A nanobody against a Dermabacter DUF2087 protein

Greasy side chains are best buried, while charged ones need water or a partner. A binder must satisfy both at this site, where leucines and alanines lie among arginines and acidic residues. The target is a DUF2087 domain-containing protein from Dermabacter, possibly a single domain of it. Every complex here is modelled, and every outcome is a prediction rather than a measurement.

Target sequence: MTATAHARNTDPHTSHEAAATVKVTRNRLALLTFIKTSMPRQFTDKQLVAAYTKAQGRPGVPEQAESGIRTRRKELADANLLHNIGTVRNGRRPEQLWEVAA

Starting nanobody: QVQLQESGGGLVQAGGSLRLSCAASGTIDSNSVMGWYRQAPGKEREFVATILTGTLKEYADSVKGRFTISRDNAKNTVYLQMNSLKPEDTAVYYCAVYMLRRGRVPTFEEYWGQGTQVTVSS

Backbone model:
């Protein structure tokens, strides 16, 4: 044993930055899982926000504000876990259409 | 369930490099997040880096440009390459795995290793 691991305390001894990062990590993980299990193969941000907001509060679906959901989706896309596959017309403005990367 | 085994810690001079490894045993969800945290004596545990699946990486501001997280999904192993080490990097480094385990009731699971000591001398 070359290391001392005396305390595994995540709450009272966790920095503000570490706690915020854990929350974002959990929210991003939850969103990716929700997309893979509960969304149609192709979807828009409006559809994702609506579906997630309806489901949030269930186990594994923590509450996220609409802006948080959109930010997490962008992060997943920037990391190539979601692909933009075009646009759809939904009202006056076209919306980006997303799907899980293969 | 999941067990984590860290390795690669030690004593190194300022400016030096170390590479930490953490192998996970057991079943890891394809959407898992692996990461590194650290805690110096008498201080709060702080975030170092995370990687989602194998591509989405995040770093604490204090380590950006010096540390690189990577993951070998075939080996269920996460790595932390630490370059340009400073005395302020001295801490016990903990490997962590976060996953949303699917089942009858989906459950967030959080696993931690025992930690490995990194000591950076001036």
């Amino acid at each position: 044993m070359t290391a001392t691991a005396h305390a595994r305390n995540t709450d009272p001894h966790t920095s503000h930055e570490a706690a915020a990062t854990v929350k974002v990590t959990r929210n991003r993980l939850a969103l990716l899982t929700f997309i893979k299990t509960s969304m149609p193969r192709q979807f828009t941000d409006k559809q994702l926000v609506a579906a997630y907001t309806k489901a949030q509060g269930r186990p594994g679906v923590p509450e996220q504000a609409e802006s948080g959901i959109r930010t997490r989706r962008k992060e997943l896309a920037d990391a190539n876990l979601l692909h933009n596959i075009g646009t759809v017309r939904n009202g006056r403005r076209p919306e980006q259409l997303w799907e899980v990367a293969a | 369930q999941v067990q984590l085994q860290e390795s690669g810690g030690g004593l190194v001079q300022a400016g030096g490099s170390l590479r930490l490894s953490c192998a996970a045993s057991g079943t890891i969800d394809s959407n898992s997040v692996m990461g590194w945290y650290r805690q110096a004596p008498g201080k709060e545990r702080e975030f170092v880096a995370t990687i989602l699946t194998g591509t989405l990486k995040e770093y604490a501001d204090s380590v950006k440009g010096r540390f690189t997280i990577s993951r070998d999904n075939a080996k269920n192993t996460v790595y932390l390459q630490m370059n340009s080490l400073k005395p302020e990097d001295t801490a016990v480094y903990y490997c962590a795995v976060y996953m949303l385990r699917r089942g009858r009731v989906p459950t967030f699971e959080e696993y931690w290793g025992q930690g490995t000591q990194v000591t950076v001398s001036s």

Numbering is sequential along each chain, not by an antibody scheme. Replacements are always in the nanobody, and each mutant is made from and compared with the best design so far.

Problem. Leu52 in CDR2 rests against target Arg28, Leu32 and Leu81, and Pro106 in CDR3 against target Pro59. What does Leu52Arg/Pro106Asn do?

Solution. It is predicted to weaken binding greatly, with no reliable pose. Arginine may be unwelcome among leucines and beside another positive charge, though losing the proline could also matter.

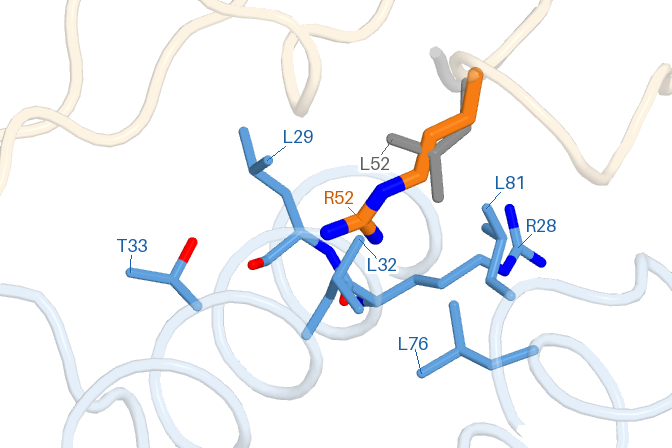
Leu52Arg overlaid on the earlier pose near target Arg28, Leu32 and Leu81, with the old side chain gray, the new orange and target residues blue. Throughout, dashed lines are the polar contacts of just the one model drawn; the text follows the consensus of the predictions, so the two can differ.

Problem. Thr55 hydrogen-bonds to the backbone of target Ala79, close to Leu52's patch. How does Leu52Glu/Thr55Tyr fare?

Solution. Predicted binding is reduced, and the placement is uncertain. Glutamate could pair with target Arg28, but burying it among leucines is probably costly.

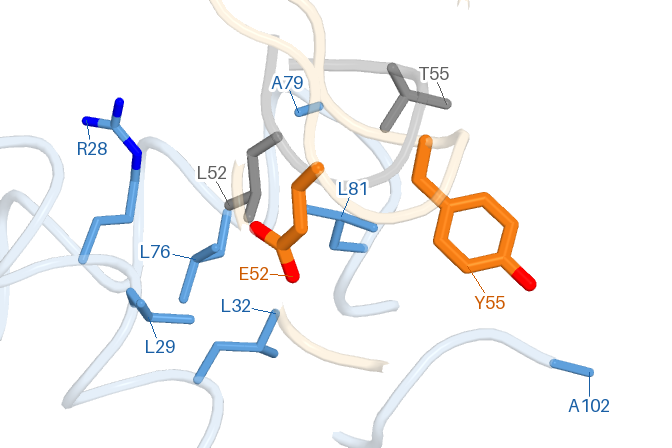
Leu52Glu/Thr55Tyr with target Arg28, Leu32, Ala79 and Leu81.

Problem. Asn31 in CDR1 touches target Leu32 and hydrogen-bonds to Lys36. Leu56 lies against target Arg28, Glu75, Leu76 and Ala79. What follows from Asn31Ser/Leu56Asp?

Solution. The calculation strongly disfavors it and finds no dependable pose. Aspartate may sacrifice nonpolar contact and repel target Glu75, while serine may not reach Lys36.

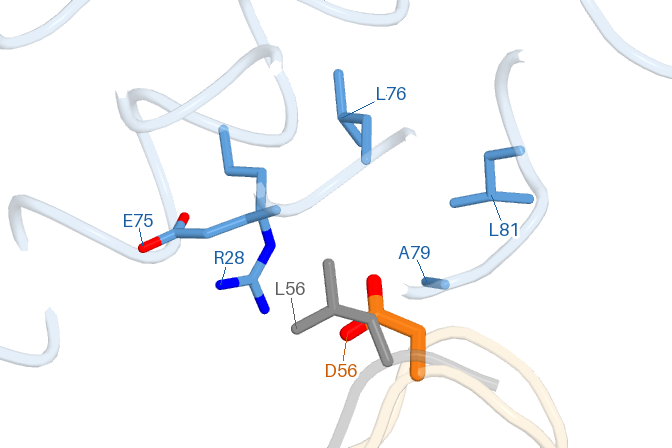
Leu56Asp with target Arg28, Glu75 and Leu76.

Problem. In CDR3, Tyr98 touches target Val22, and Phe108 meets target Arg26, Ala30, Gly60 and Pro62. What about Tyr98Phe/Phe108Lys?

Solution. The modelled interaction gets much weaker, and the pose is unresolved. Lysine beside target Arg26 seems a likelier cause than the missing hydroxyl.

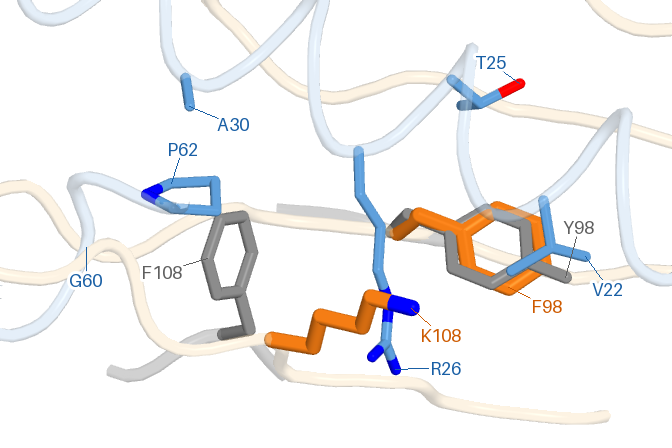
Tyr98Phe/Phe108Lys overlaid on the earlier pose near target Val22, Arg26 and Pro62.

Problem. Leu100 contacts target Leu29, Thr33 and Gly60, while Leu56 sits by target Leu76. How does Leu56Tyr/Leu100Gln compare?

Solution. It underperforms badly in silico, without a trustworthy pose. Tyrosine may crowd its site, or glutamine may cover target Leu29 poorly.

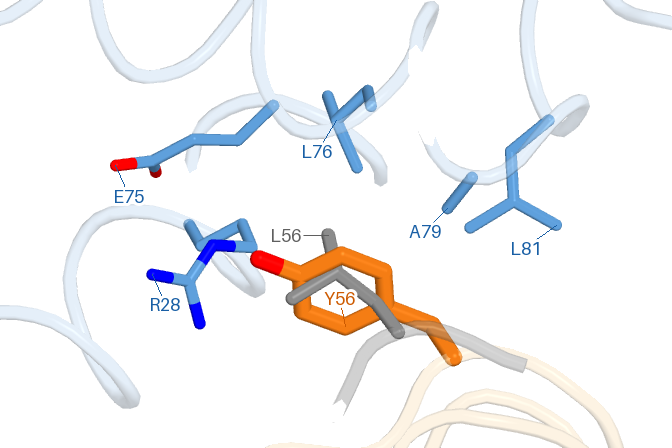
Leu56Tyr with target Arg28, Glu75 and Leu76.

Problem. Thr53 only grazes target Leu32 and Leu81, and Thr55 bonds to the target's Ala79 backbone. What does Thr53Met/Thr55Tyr do?

Solution. Predicted binding is essentially unchanged. Both new side chains lean on target Leu81, and framework Trp112 gains a hydrogen bond to the target's Ala7 backbone, perhaps offsetting Thr55's lost bond. Since Tyr55 is tolerated here, Leu52Glu was probably the earlier liability.

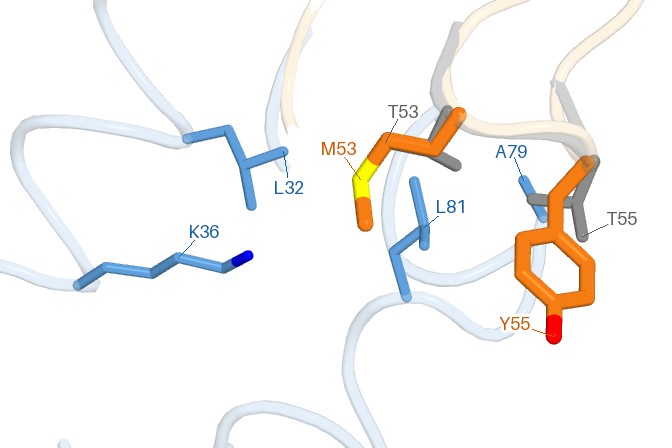
Thr53Met/Thr55Tyr with target Leu32, Ala79 and Leu81.

Problem. Leu56 adjoins target Glu75 and Leu76, and Phe108 lies between target Arg26 and Pro62. What is expected of Leu56Tyr/Phe108Trp?

Solution. Predicted binding falls sharply, and no convincing pose emerges. Either larger side chain could overfill its space.

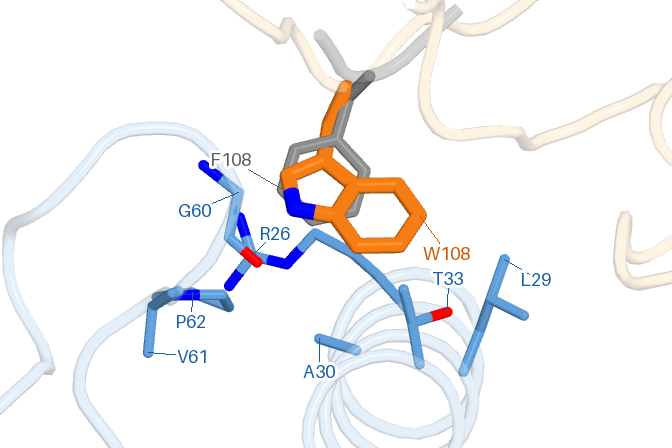
Phe108Trp with target Arg26, Ala30 and Pro62.

Problem. Pro106 and Phe108 both touch the target loop spanning Pro59 to Pro62. How does Pro106Tyr/Phe108Asn fare?

Solution. It is heavily disfavored by the calculation, with no settled pose. Asparagine offers little nonpolar surface, and removing proline may loosen CDR3.

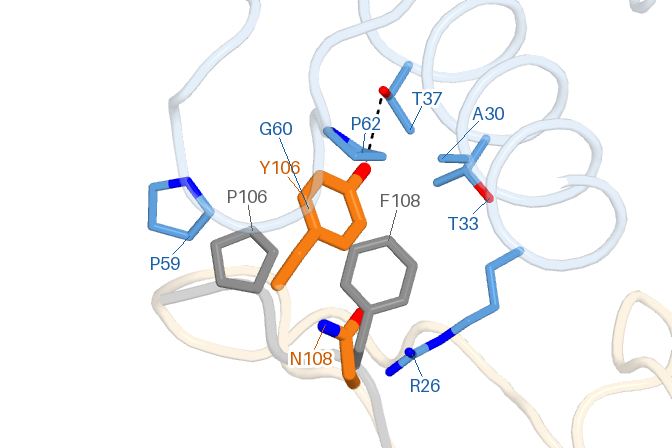
Pro106Tyr/Phe108Asn with target Arg26, Pro59 and Pro62.

Problem. Leu52 covers target Leu32 and Leu81, and Phe108 covers target Ala30 and Pro62. What does Leu52Gly/Phe108Leu do?

Solution. The modelled interaction gets far weaker, leaving the pose in doubt. Both replacements shrink side chains and may leave gaps.

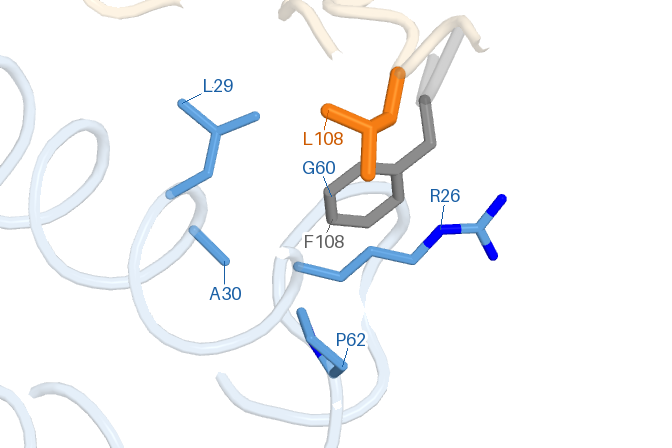
Phe108Leu overlaid on the earlier pose near target Arg26, Ala30 and Pro62.

Problem. Val33 in CDR1 touches target Thr25, whereas Thr107 has no lasting contact. What about Val33Ile/Thr107Glu?

Solution. It is predicted to weaken binding markedly and yields no reliable pose. The old contacts offer little explanation, though isoleucine may be too bulky.

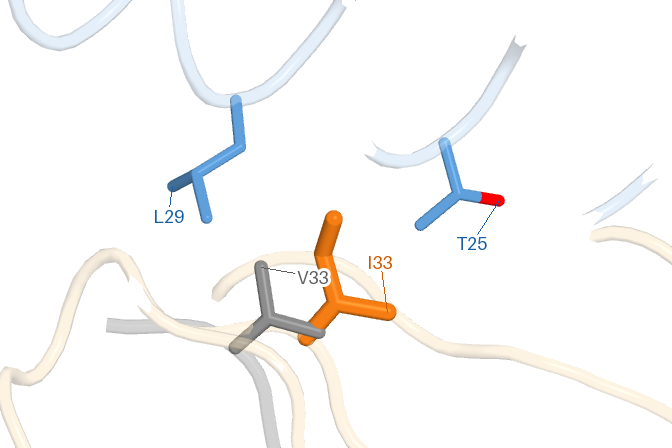
Val33Ile with target Thr25 and Leu29.

Problem. Asn31 bonds to target Lys36, and Phe108's ring lies by target Arg26 and Gly60. How does Asn31Phe/Phe108Tyr compare?

Solution. It underperforms severely in silico, and its placement is unclear. Phe31 cannot keep the side-chain hydrogen bond, and Tyr108 may bury an unpartnered hydroxyl.

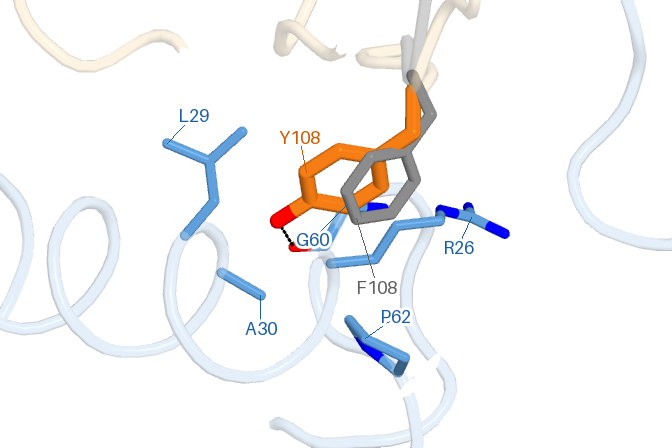
Phe108Tyr with target Arg26, Gly60 and Pro62.

Problem. Leu100 meets target Leu29, Thr33 and Gly60, and Arg102 touches target Thr37. What does Leu100Tyr/Arg102Leu do?

Solution. Predicted binding is improved, making this the best design so far. Tyr100 lies across target Leu29, Ala30 and Gly60, while Leu102 takes over Thr33. The pose shifts: Val33 reaches target Leu29, and framework Tyr37 leaves target Val22 and hydrogen-bonds to Thr21. Asn31 and Glu44 lose hydrogen bonds. Together the replacements probably cover the helix better.

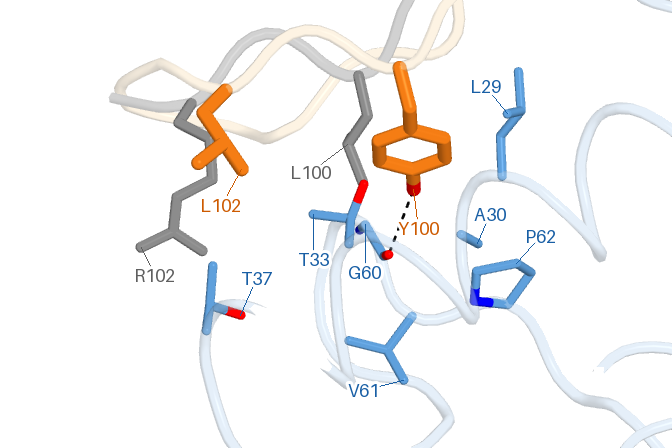
Leu100Tyr/Arg102Leu with target Leu29, Ala30, Thr33 and Gly60.

Problem. Leu52 now contacts target Arg28, Ala79 and Leu81, and Val105 touches target Pro59. What follows from Leu52Tyr/Val105Tyr?

Solution. The modelled interaction gets weaker. Tyr105 stays on target Pro59, and Tyr52 hydrogen-bonds to target Arg28 but gives up Ala79 and Leu81. Thr53 also loses that leucine. The new bond apparently cannot repay the lost nonpolar contact.

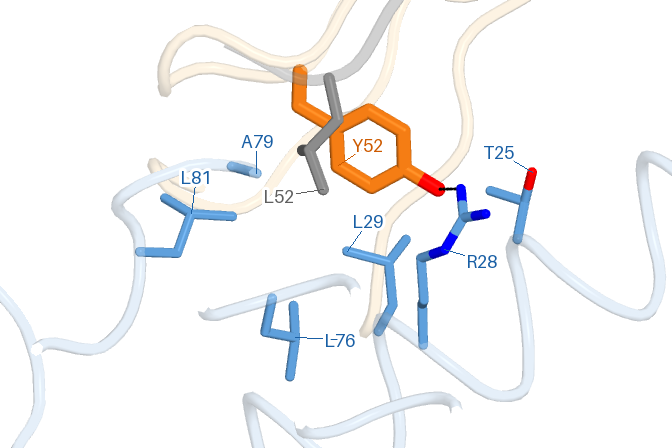
Leu52Tyr with target Arg28, Ala79 and Leu81.

Problem. Tyr98 sits against target Val22 and Thr25, and Thr107 still has no steady partner. How does Tyr98Phe/Thr107Pro fare?

Solution. It is predicted to strengthen binding greatly and is carried forward. Phe98 keeps the same neighbors, Pro107 brushes target Gly60, and Tyr37 regains target Val22. Shedding the hydroxyl may ease burial, and proline may stiffen the loop. The earlier loss with Tyr98Phe now points more firmly to Phe108Lys.

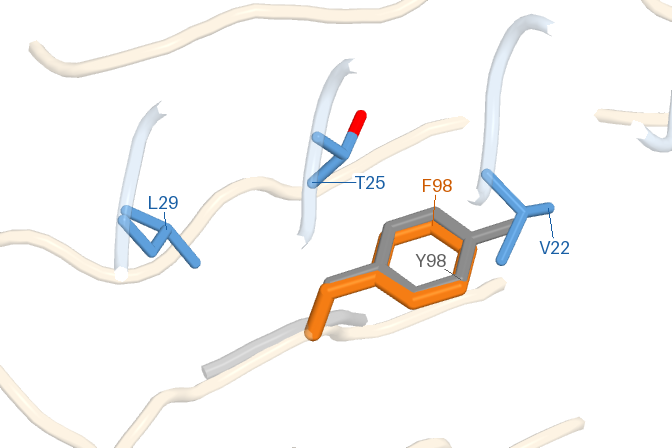
Tyr98Phe with target Val22, Thr25 and Leu29.

Problem. Gly54 makes no regular contact, and Pro107 just reaches target Gly60. What about Gly54Asp/Pro107Gln?

Solution. It outperforms in silico and becomes the best design so far. Neither new residue steadily touches the target, although Thr53 gains contact with target Ala79. The contacts leave the gain largely unexplained, but proline at 107 is evidently dispensable.

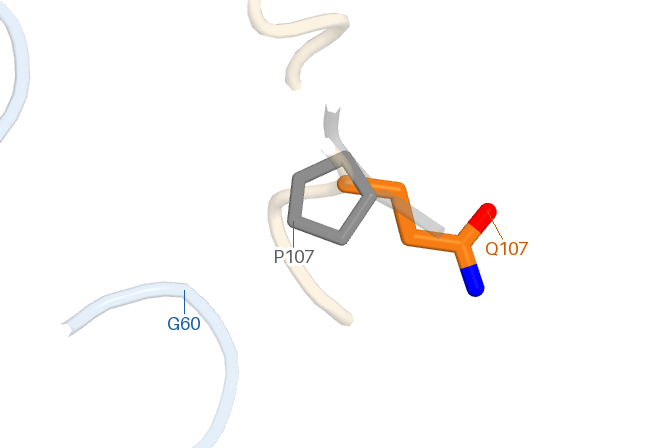
Pro107Gln with target Gly60.

Problem. Thr53 now touches target Ala79 and Leu81 and hydrogen-bonds to the Ala79 backbone. Phe98 covers target Val22 and Thr25. What does Thr53Leu/Phe98Leu do?

Solution. Predicted binding is greatly reduced. The pose shifts, with Leu53 keeping only target Leu81 and Leu98 leaving target Val22 for Thr25, Arg26 and Leu29. Tyr37 and Thr55 lose hydrogen bonds too. Methionine was tolerated at 53 in the earlier pose, so the missing ring may matter more, though neither replacement is isolated.

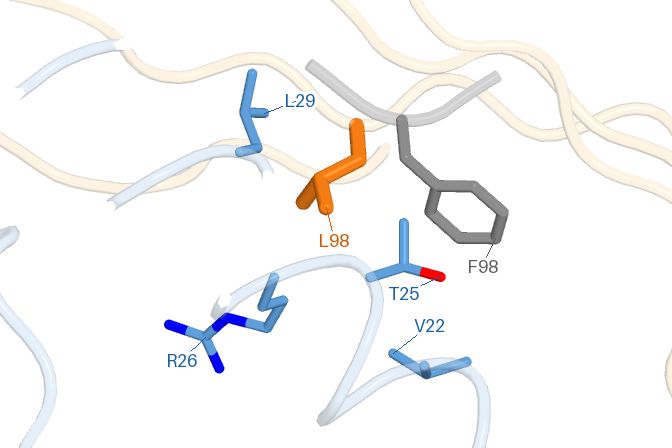
Phe98Leu with target Val22, Thr25, Arg26 and Leu29.

Problem. Phe108 now rests on target Val22 and Arg26, while Glu110 skims target His6, Ala7 and Val22. How does Phe108His/Glu110Met compare?

Solution. The calculation strongly disfavors it and gives no credible pose. Histidine may be too polar here, and removing glutamate may hurt near the target's arginines.

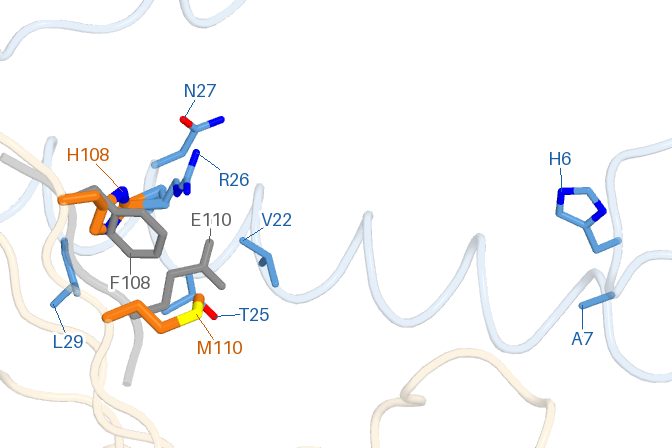
Phe108His/Glu110Met with target His6, Val22 and Arg26.

Problem. Tyr100 spans target Arg26, Leu29, Ala30 and Gly60, and Phe108 adjoins target Val22 and Arg26. What is expected of Tyr100Leu/Phe108Leu?

Solution. The modelled interaction gets much weaker. Leu100 exchanges target Arg26 for Thr33, and Leu108 exchanges target Val22 for Pro62. Val33 loses target Leu29, and Thr53 loses its hold on target Ala79. Flat rings probably fit this surface better than branched chains.

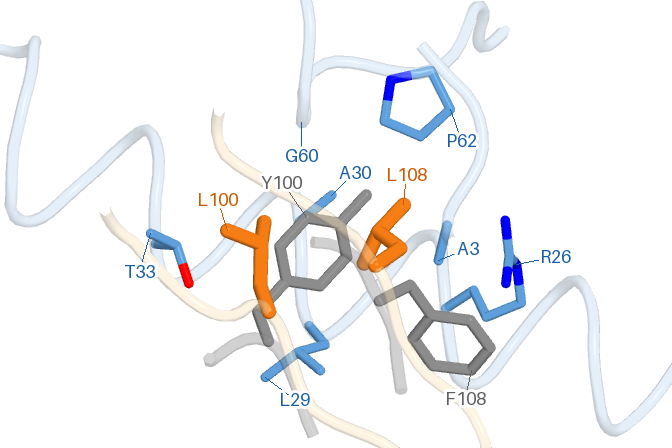
Tyr100Leu/Phe108Leu with target Arg26, Leu29, Ala30 and Pro62.

The best design overall is Gly54Asp/Tyr98Phe/Leu100Tyr/Arg102Leu/Thr107Gln, with a confidently modelled interface and predicted binding far better than the start.

Final nanobody: QVQLQESGGGLVQAGGSLRLSCAASGTIDSNSVMGWYRQAPGKEREFVATILTDTLKEYADSVKGRFTISRDNAKNTVYLQMNSLKPEDTAVYYCAVFMYRLGRVPQFEEYWGQGTQVTVSS

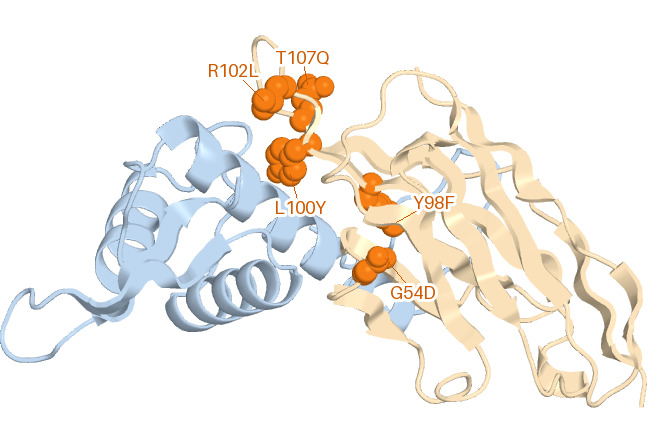
The whole final complex, with the target pale blue, the nanobody pale orange and side chains that differ from the start as orange spheres.

The predictions favor aromatic rings at binder positions 98, 100 and 108, over target Val22, Thr25, Arg26, Leu29 and Ala30, with Leu102 on target Thr33. In CDR2 they favor leucines at 52 and 56, beside target Ala79, while Thr53 and Thr55 bond to the target backbone. Glu58's salt bridge to target Arg28 and framework Arg45's backbone bonds to target His13 and Ser15 persist, though neither residue was varied. Positions 54 and 107 accept polar side chains without steady contact.

The calculations argue against charging or resizing Leu52 and Leu56, and against replacing Phe108, even with another ring. Because replacements always came in pairs, these preferences remain inferences.